A nanobody against a HEAT repeat protein

Our target is a HEAT repeat domain-containing protein from a Dehalococcoidia bacterium, or possibly one domain of it: MKDIAELTKQLGEKDSGMRRSAAELLGSTADETVIDALIPVLKDENRFVRQEAVLALKKIGGSRAAEHLTQALNTEKNEFVRDFIKMALERLQSKESASS

We start from this nanobody: QVQLQESGGGLVQAGGSLRLSCAVSGSISSILGVGWYRQAPGKQREFVASIFSDGKIIYRDSVKGRFTISRDNAKNTVYLQMNSLKPEDTAVYYCNAAEGPEAPADPDGTYWGQGTQVTVSS

Backbone model:
């Protein structure tokens, strides 16, 4: 199993399938330290890679993930990726409200 | 370089089933994923389901449990099995494919099918 450093390097691969897979696996670590690696992936040229980064940040959760998803919504033009961001933010903000 | 051909739409009563097909041809080795979208009259086009080259599947919440997306690699065809159909599912359904950044012309580019009408009567 690749570690976080190897997966982060994979986020720079030429093959978009490899970048998407790395984003998915990083999200599965449930480790807030990977958020920094996922932030640039929100601007990946391939929309499915961007969608996976959104899902990964939703899975990791936390206020940092929500903050960066909000920023991504300001710049994302693809309506389907925007829908994924909105759903992730609703989930994360709902959990934050319920917890307090 | 990628061609999508949809089929399987039609008229069905509520509670019924339909199976949509999306045949993918051309430079298919570069396809990251294939998805289904739908657009009802007067509404924005919305995501329904997608299947990635590695087999990962994503569904819109409102169709999860009722719709199943699958792929036949031998036929290069993606299917959307739609069960327990409701009048709210009435829309034109579009197949969509996206290539990785190695694709010609447009790195965020997608290929769309012509659409197939699904009508669910009450």
């Amino acid at each position: 199993m690749k570690d976080i450093a190897e997966l982060t390097k994979q986020l720079g691969e030429k093959d978009s399938g490899m970048r998407r897979s790395a984003a998915e696996l990083l999200g599965s670590t449930a480790d807030e330290t990977v958020i920094d690696a996922l932030i640039p992936v929100l601007k990946d040229e391939n929309r499915f890679v961007r969608q996976e980064a959104v899902l990964a940040l939703k899975k990791i959760g936390g206020s940092r993930a929500a903050e960066h998803l909000t920023q991504a919504l300001n710049t994302e033009k693809n309506e389907f990726v925007r829908d994924f961001i909105k759903m992730a933010l609703e989930r994360l903000q709902s959990k934050e409200s319920a917890s307090s | 370089q990628v061609q999508l051909q949809e089929s399987g739409g039609g008229l069905v009563q509520a509670g019924g089933s339909l199976r949509l097909s999306c045949a993918v041809s051309g430079s298919i080795s570069s396809i990251l994923g294939v998805g289904w979208y739908r657009q009802a009259p007067g509404k924005q086009r919305e995501f329904v389901a997608s299947i990635f080259s590695d087999g990962k599947i994503i569904y819109r919440d409102s169709v999860k449990g009722r719709f199943t997306i699958s792929r036949d690699n031998a036929k290069n065809t993606v299917y959307l099995q739609m069960n327990s159909l409701k009048p709210e599912d009435t829309a034109v359904y579009y197949c969509n494919a996206a290539e990785g950044p190695e694709a010609p012309a447009d790195p965020d580019g997608t290929y769309w099918g012509q659409g197939t009408q699904v009508t669910v009567s009450s």

The site is largely helical. On the target, F48, F80 and F84 offer aromatic surface, accompanied by charged R20, E24 and R47 and a loop carrying E45 and N46. The nanobody meets them with all three CDR loops and part of its framework. Numbering is sequential along each chain. None of these binders has been made or assayed, so every structure and outcome is a prediction. Each round is built on, and compared with, the best design so far, which we call the reference.

We begin with D106Y in CDR3, where the aspartate has no steady contact with the target. The substitution is computed to be unfavorable. The variant cannot be placed reliably, so contacts offer no explanation.

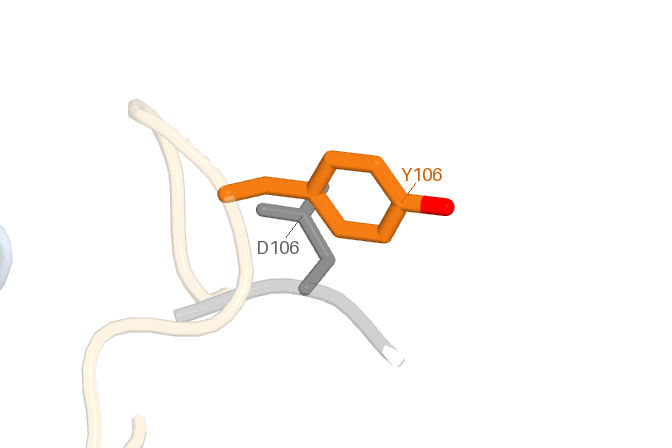
D106Y overlaid on the earlier pose, with the old side chain gray and the new one orange; target residues, blue in close-ups, are too distant to appear. The close-ups each come from a single predicted structure, whose polar contacts are dashed; the text follows the consensus of the predictions, so the two can differ.

Next comes T110I, at a CDR3 threonine resting against the target's R47. This is a predicted loss. The binding geometry is uncertain, but a purely hydrocarbon side chain may be a poor neighbor for the arginine's charge.

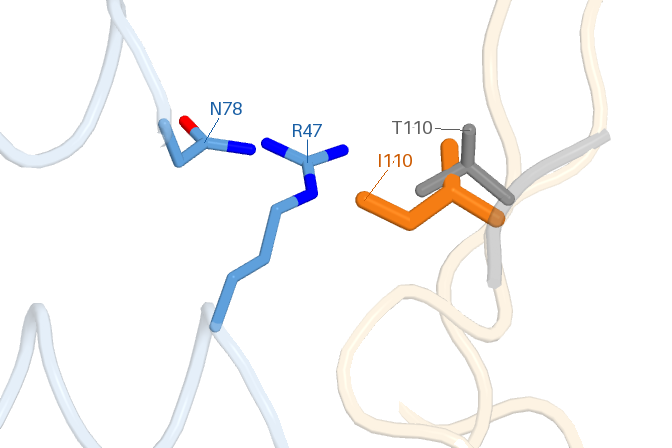
T110I overlaid on the earlier pose, with target R47 and N78.

P107Y replaces a CDR3 proline that lies against target E45. The variant is a poorer predicted binder. It has no dependable pose, and we can only suspect that proline's rigid ring helps shape the loop.

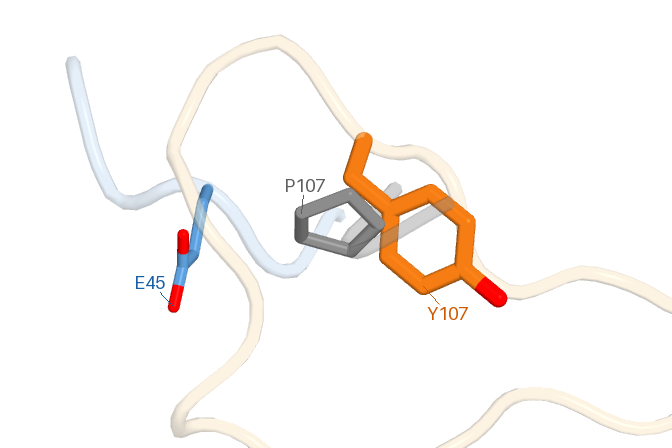
P107Y overlaid on the earlier pose, with target E45.

Now take K56R/G100E/A103G/D106Y. In CDR2, K56 touches target R20 and forms a salt bridge with E24. In CDR3, G100 grazes target S16 and N46, while A103 and D106 make no lasting contact. The set is a predicted gain and becomes the reference.

R56 now bridges to both E24 and E52 of the target, as its broad guanidinium group allows, and E100 hydrogen-bonds to S16 and N46. G103 and Y106 stay off the target. The pose also shifts: binder D108 pairs with target R47 and binder P104 meets E45, while binder Y37 loses its hydrogen bond to R47. The new polar contacts plausibly help, but no single substitution can take the credit, and D106Y was unfavorable alone.

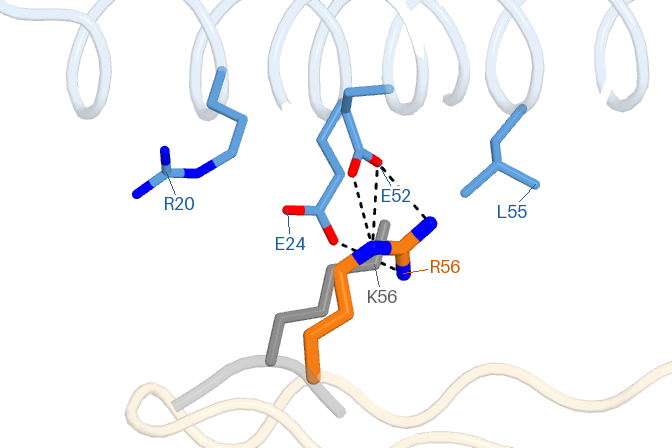
K56R, with target R20, E24, E52 and L55.

The next round is V34T/F52D/I58L/P104H. V34 in CDR1 has no steady partner. In CDR2, F52 leans on target F48 and I58 on L55 and F84, while P104 in CDR3 touches target E45. The predicted loss is large. No reliable pose emerges; putting a charge beside F48 is one possible cause, though the effects cannot be separated.

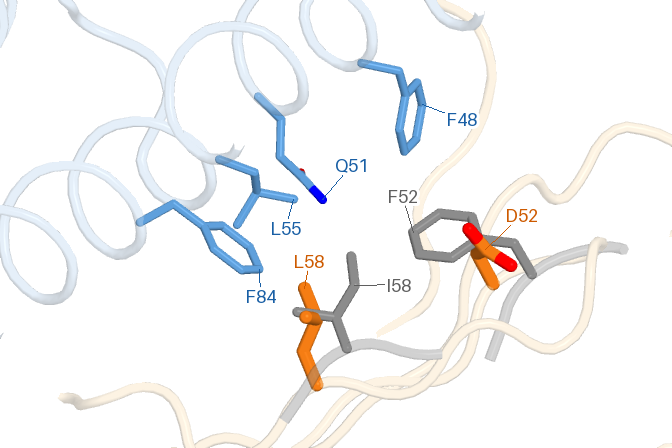
I58L and F52D, with target F48, Q51, L55 and F84.

With T110D we return to the threonine, which in the current pose touches target F80. This is computed to be favorable, and we keep it. D110 forms a salt bridge with target R47. In the framework, R60 gains a bridge to target D83 and R45 loses one to E79. Since isoleucine fared poorly here, albeit in the starting design, the likely lesson is to match the arginine's charge.

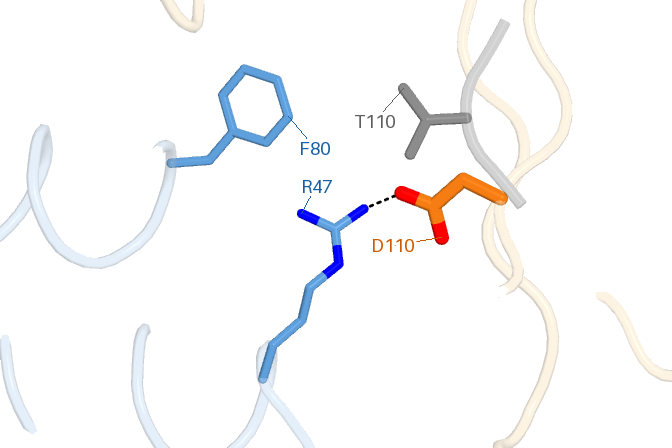
T110D, with target R47 and F80.

In CDR1, G33V changes a glycine with no regular target contact. The result is a far better predicted binder, our new reference. V33 sits against target F48, as now does binder P101, while binder E100 gains a salt bridge to R20 and a hydrogen bond to N46. Valine probably fills empty space beside the aromatic ring and may help CDR3 settle.

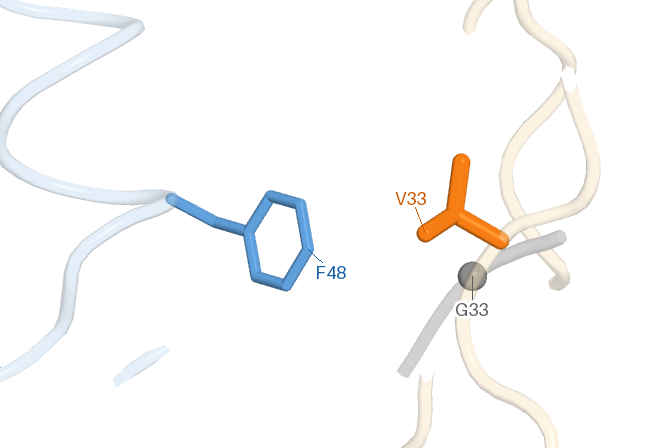
G33V, with target F48.

Nearby, S30N alters a CDR1 serine that does not engage the target. Predicted binding is essentially unchanged, and the reference stands. Asparagine finds no partner either, which probably explains the indifference.

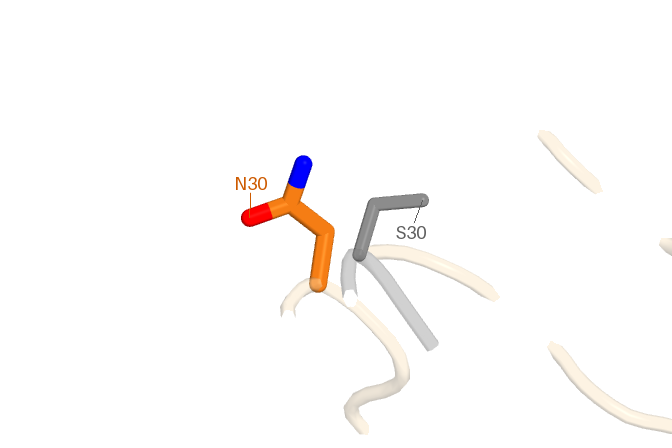
S30N, with no target residue close enough to show.

S53N makes the same exchange in CDR2, again at a serine without a steady contact. It is computed to be neutral and is not kept. N53 stays off the target, and although binder E100 loses its bridge to R20, there is no evident cost.

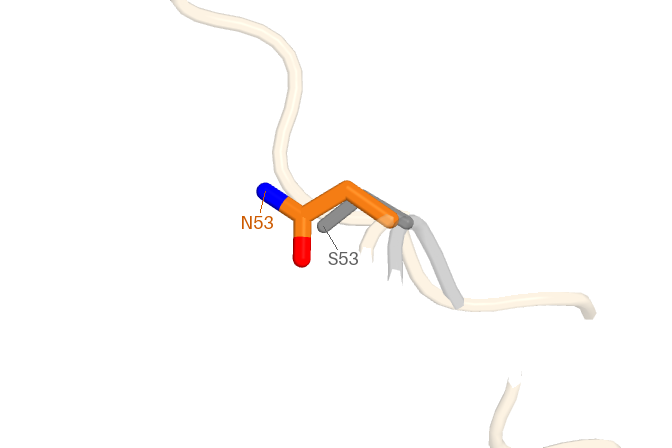
S53N, with no target residue within drawing range.

F52Y adds a hydroxyl to the CDR2 ring that lies on target F48. The variant is about as good a predicted binder, so phenylalanine stays. Tyrosine touches both F48 and R20, suggesting that the ring does the work and the hydroxyl adds little.

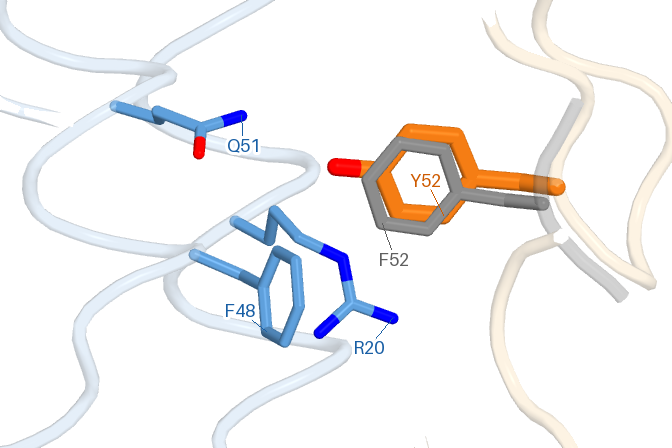
F52Y, with target R20, F48 and Q51.

A98G removes a methyl group in CDR3 that contacts target F48. It is computed to be strongly unfavorable. Glycine only brushes R47 and F48, and further along the loop E100 and P101 lose contacts with target N46, and P104 with E45. The methyl probably provides close packing, and glycine's flexibility may also loosen the loop.

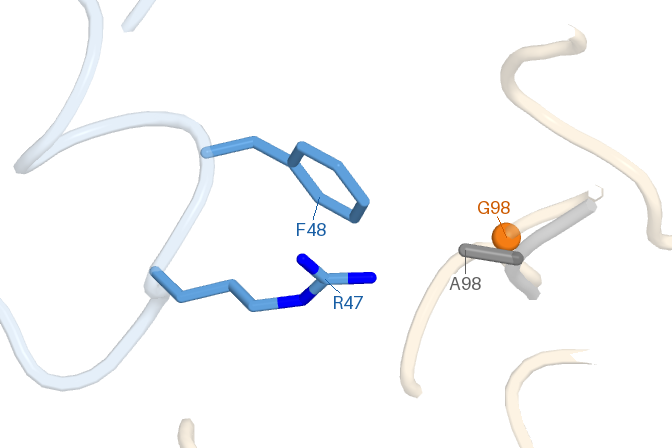
A98G, with target R47 and F48.

Next is G109I, at a CDR3 glycine with no persistent target contact. This gives a predicted gain and is carried forward. Isoleucine makes no steady contact either, so the interface does not explain the result.

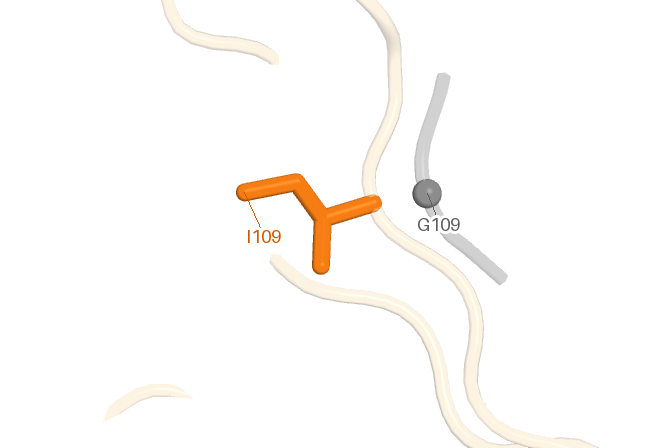
G109I, with no target residue near enough to draw.

Now consider L32T/F52D/P101I/D108F. L32 in CDR1 and F52 in CDR2 both rest on target R20 and F48. In CDR3, P101 touches target N46 and F48, and D108 pairs with R47. Together they make a far poorer predicted binder. T32 and I101 lose touch with the target, D52 bridges to R20, and F108 lies against N46 and F48. Those new contacts apparently cannot repay the lost packing and the R47 bridge, though we cannot apportion blame.

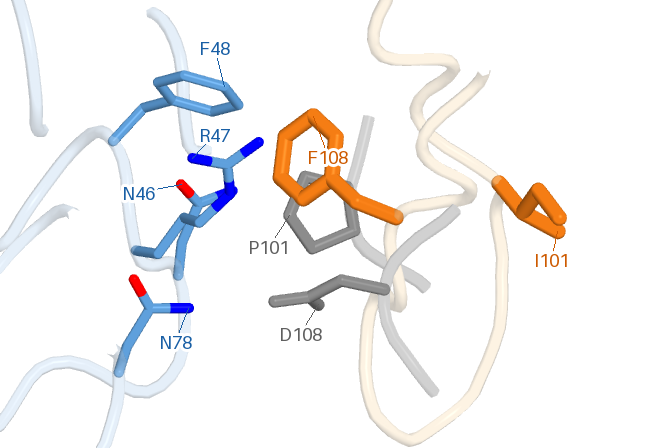
D108F and P101I, with target N46, R47, F48 and N78.

D108Y changes only the aspartate paired with target R47. The outcome is a predicted loss. Tyrosine reaches target F48, but the salt bridge is gone, binder P101 leaves N46 and F48, and binder E100 lets go of R20. A ring here seems to sacrifice a charge pair and displace existing packing.

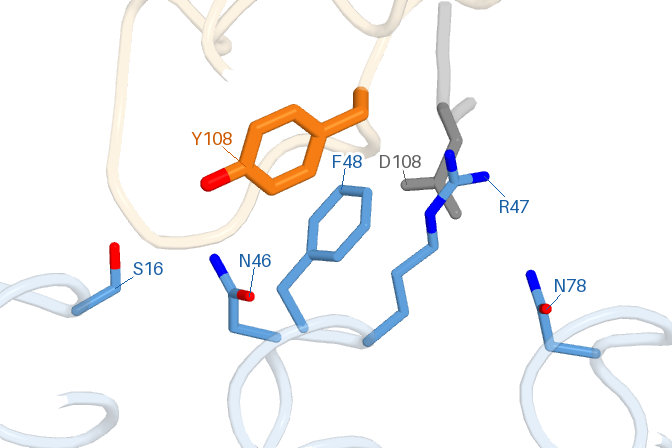
D108Y, with target S16, N46, R47, F48 and N78.

P101L replaces the proline lying against target N46 and F48. It is computed to be unfavorable. Leucine holds neither contact, binder P104 leaves target E45, and binder E102 gains a hydrogen bond to S16 but approaches the target's like-charged D15. Proline likely maintains a loop shape that fits this surface.

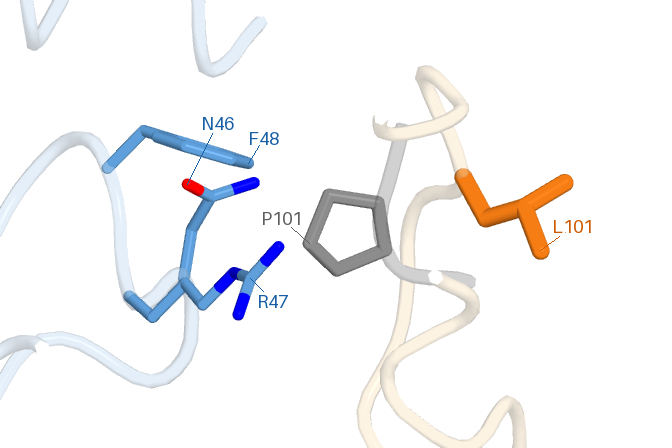
P101L, with target N46, R47 and F48.

E99V changes a CDR3 glutamate that only skims target F48. The variant is a poorer predicted binder. Valine has no steady contact, and neighboring E100 loses its bridge to target R20. That bridge also vanishes with S53N at no cost, so the contacts leave this loss largely unexplained.

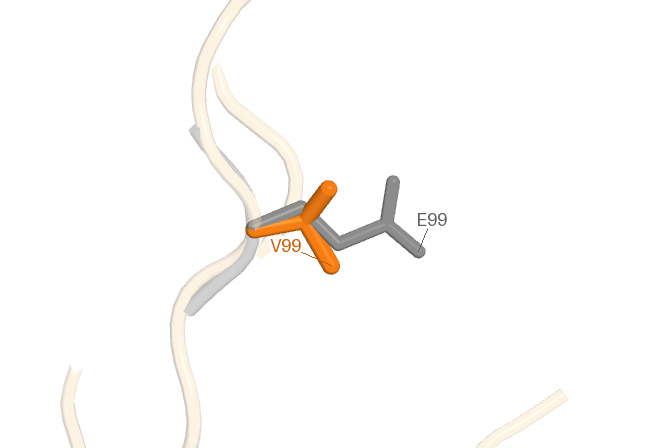
E99V, with no target residue close enough to appear.

The best design, a far better predicted binder than the start and one with a confidently modelled interface, carries G33V/K56R/G100E/A103G/D106Y/G109I/T110D: QVQLQESGGGLVQAGGSLRLSCAVSGSISSILVVGWYRQAPGKQREFVASIFSDGRIIYRDSVKGRFTISRDNAKNTVYLQMNSLKPEDTAVYYCNAAEEPEGPAYPDIDYWGQGTQVTVSS

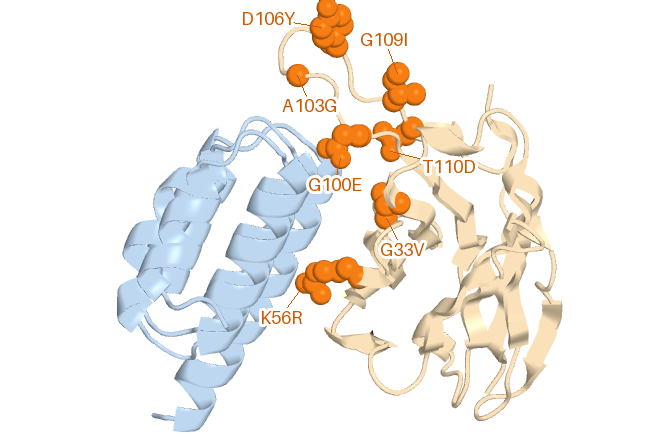
The final complex, with the target pale blue, the binder pale orange and side chains that differ from the start as orange spheres.

So what does this target want? The predictions favor snug nonpolar packing around its F48: valine at binder position 33, alanine at 98, proline at 101 and an aromatic ring at 52, with L32 alongside. The target's F80 is covered by binder Y37 and W112, and its F84 by binder F47 and I58.

Around that packing, the predictions favor complementary charges, above all aspartates at binder positions 108 and 110 for target R47. Binder R56, facing E24 and E52, and binder E100, facing S16, R20 and N46, fit the same pattern, although they arrive only as part of a set. Binder I109 and E99 are preferred for reasons the contacts do not reveal, while positions 30 and 53 tolerate asparagine. The models advise against trimming the packing around F48, trading the acids near R47 for bulky uncharged side chains, and replacing the CDR3 prolines at 101 and 107.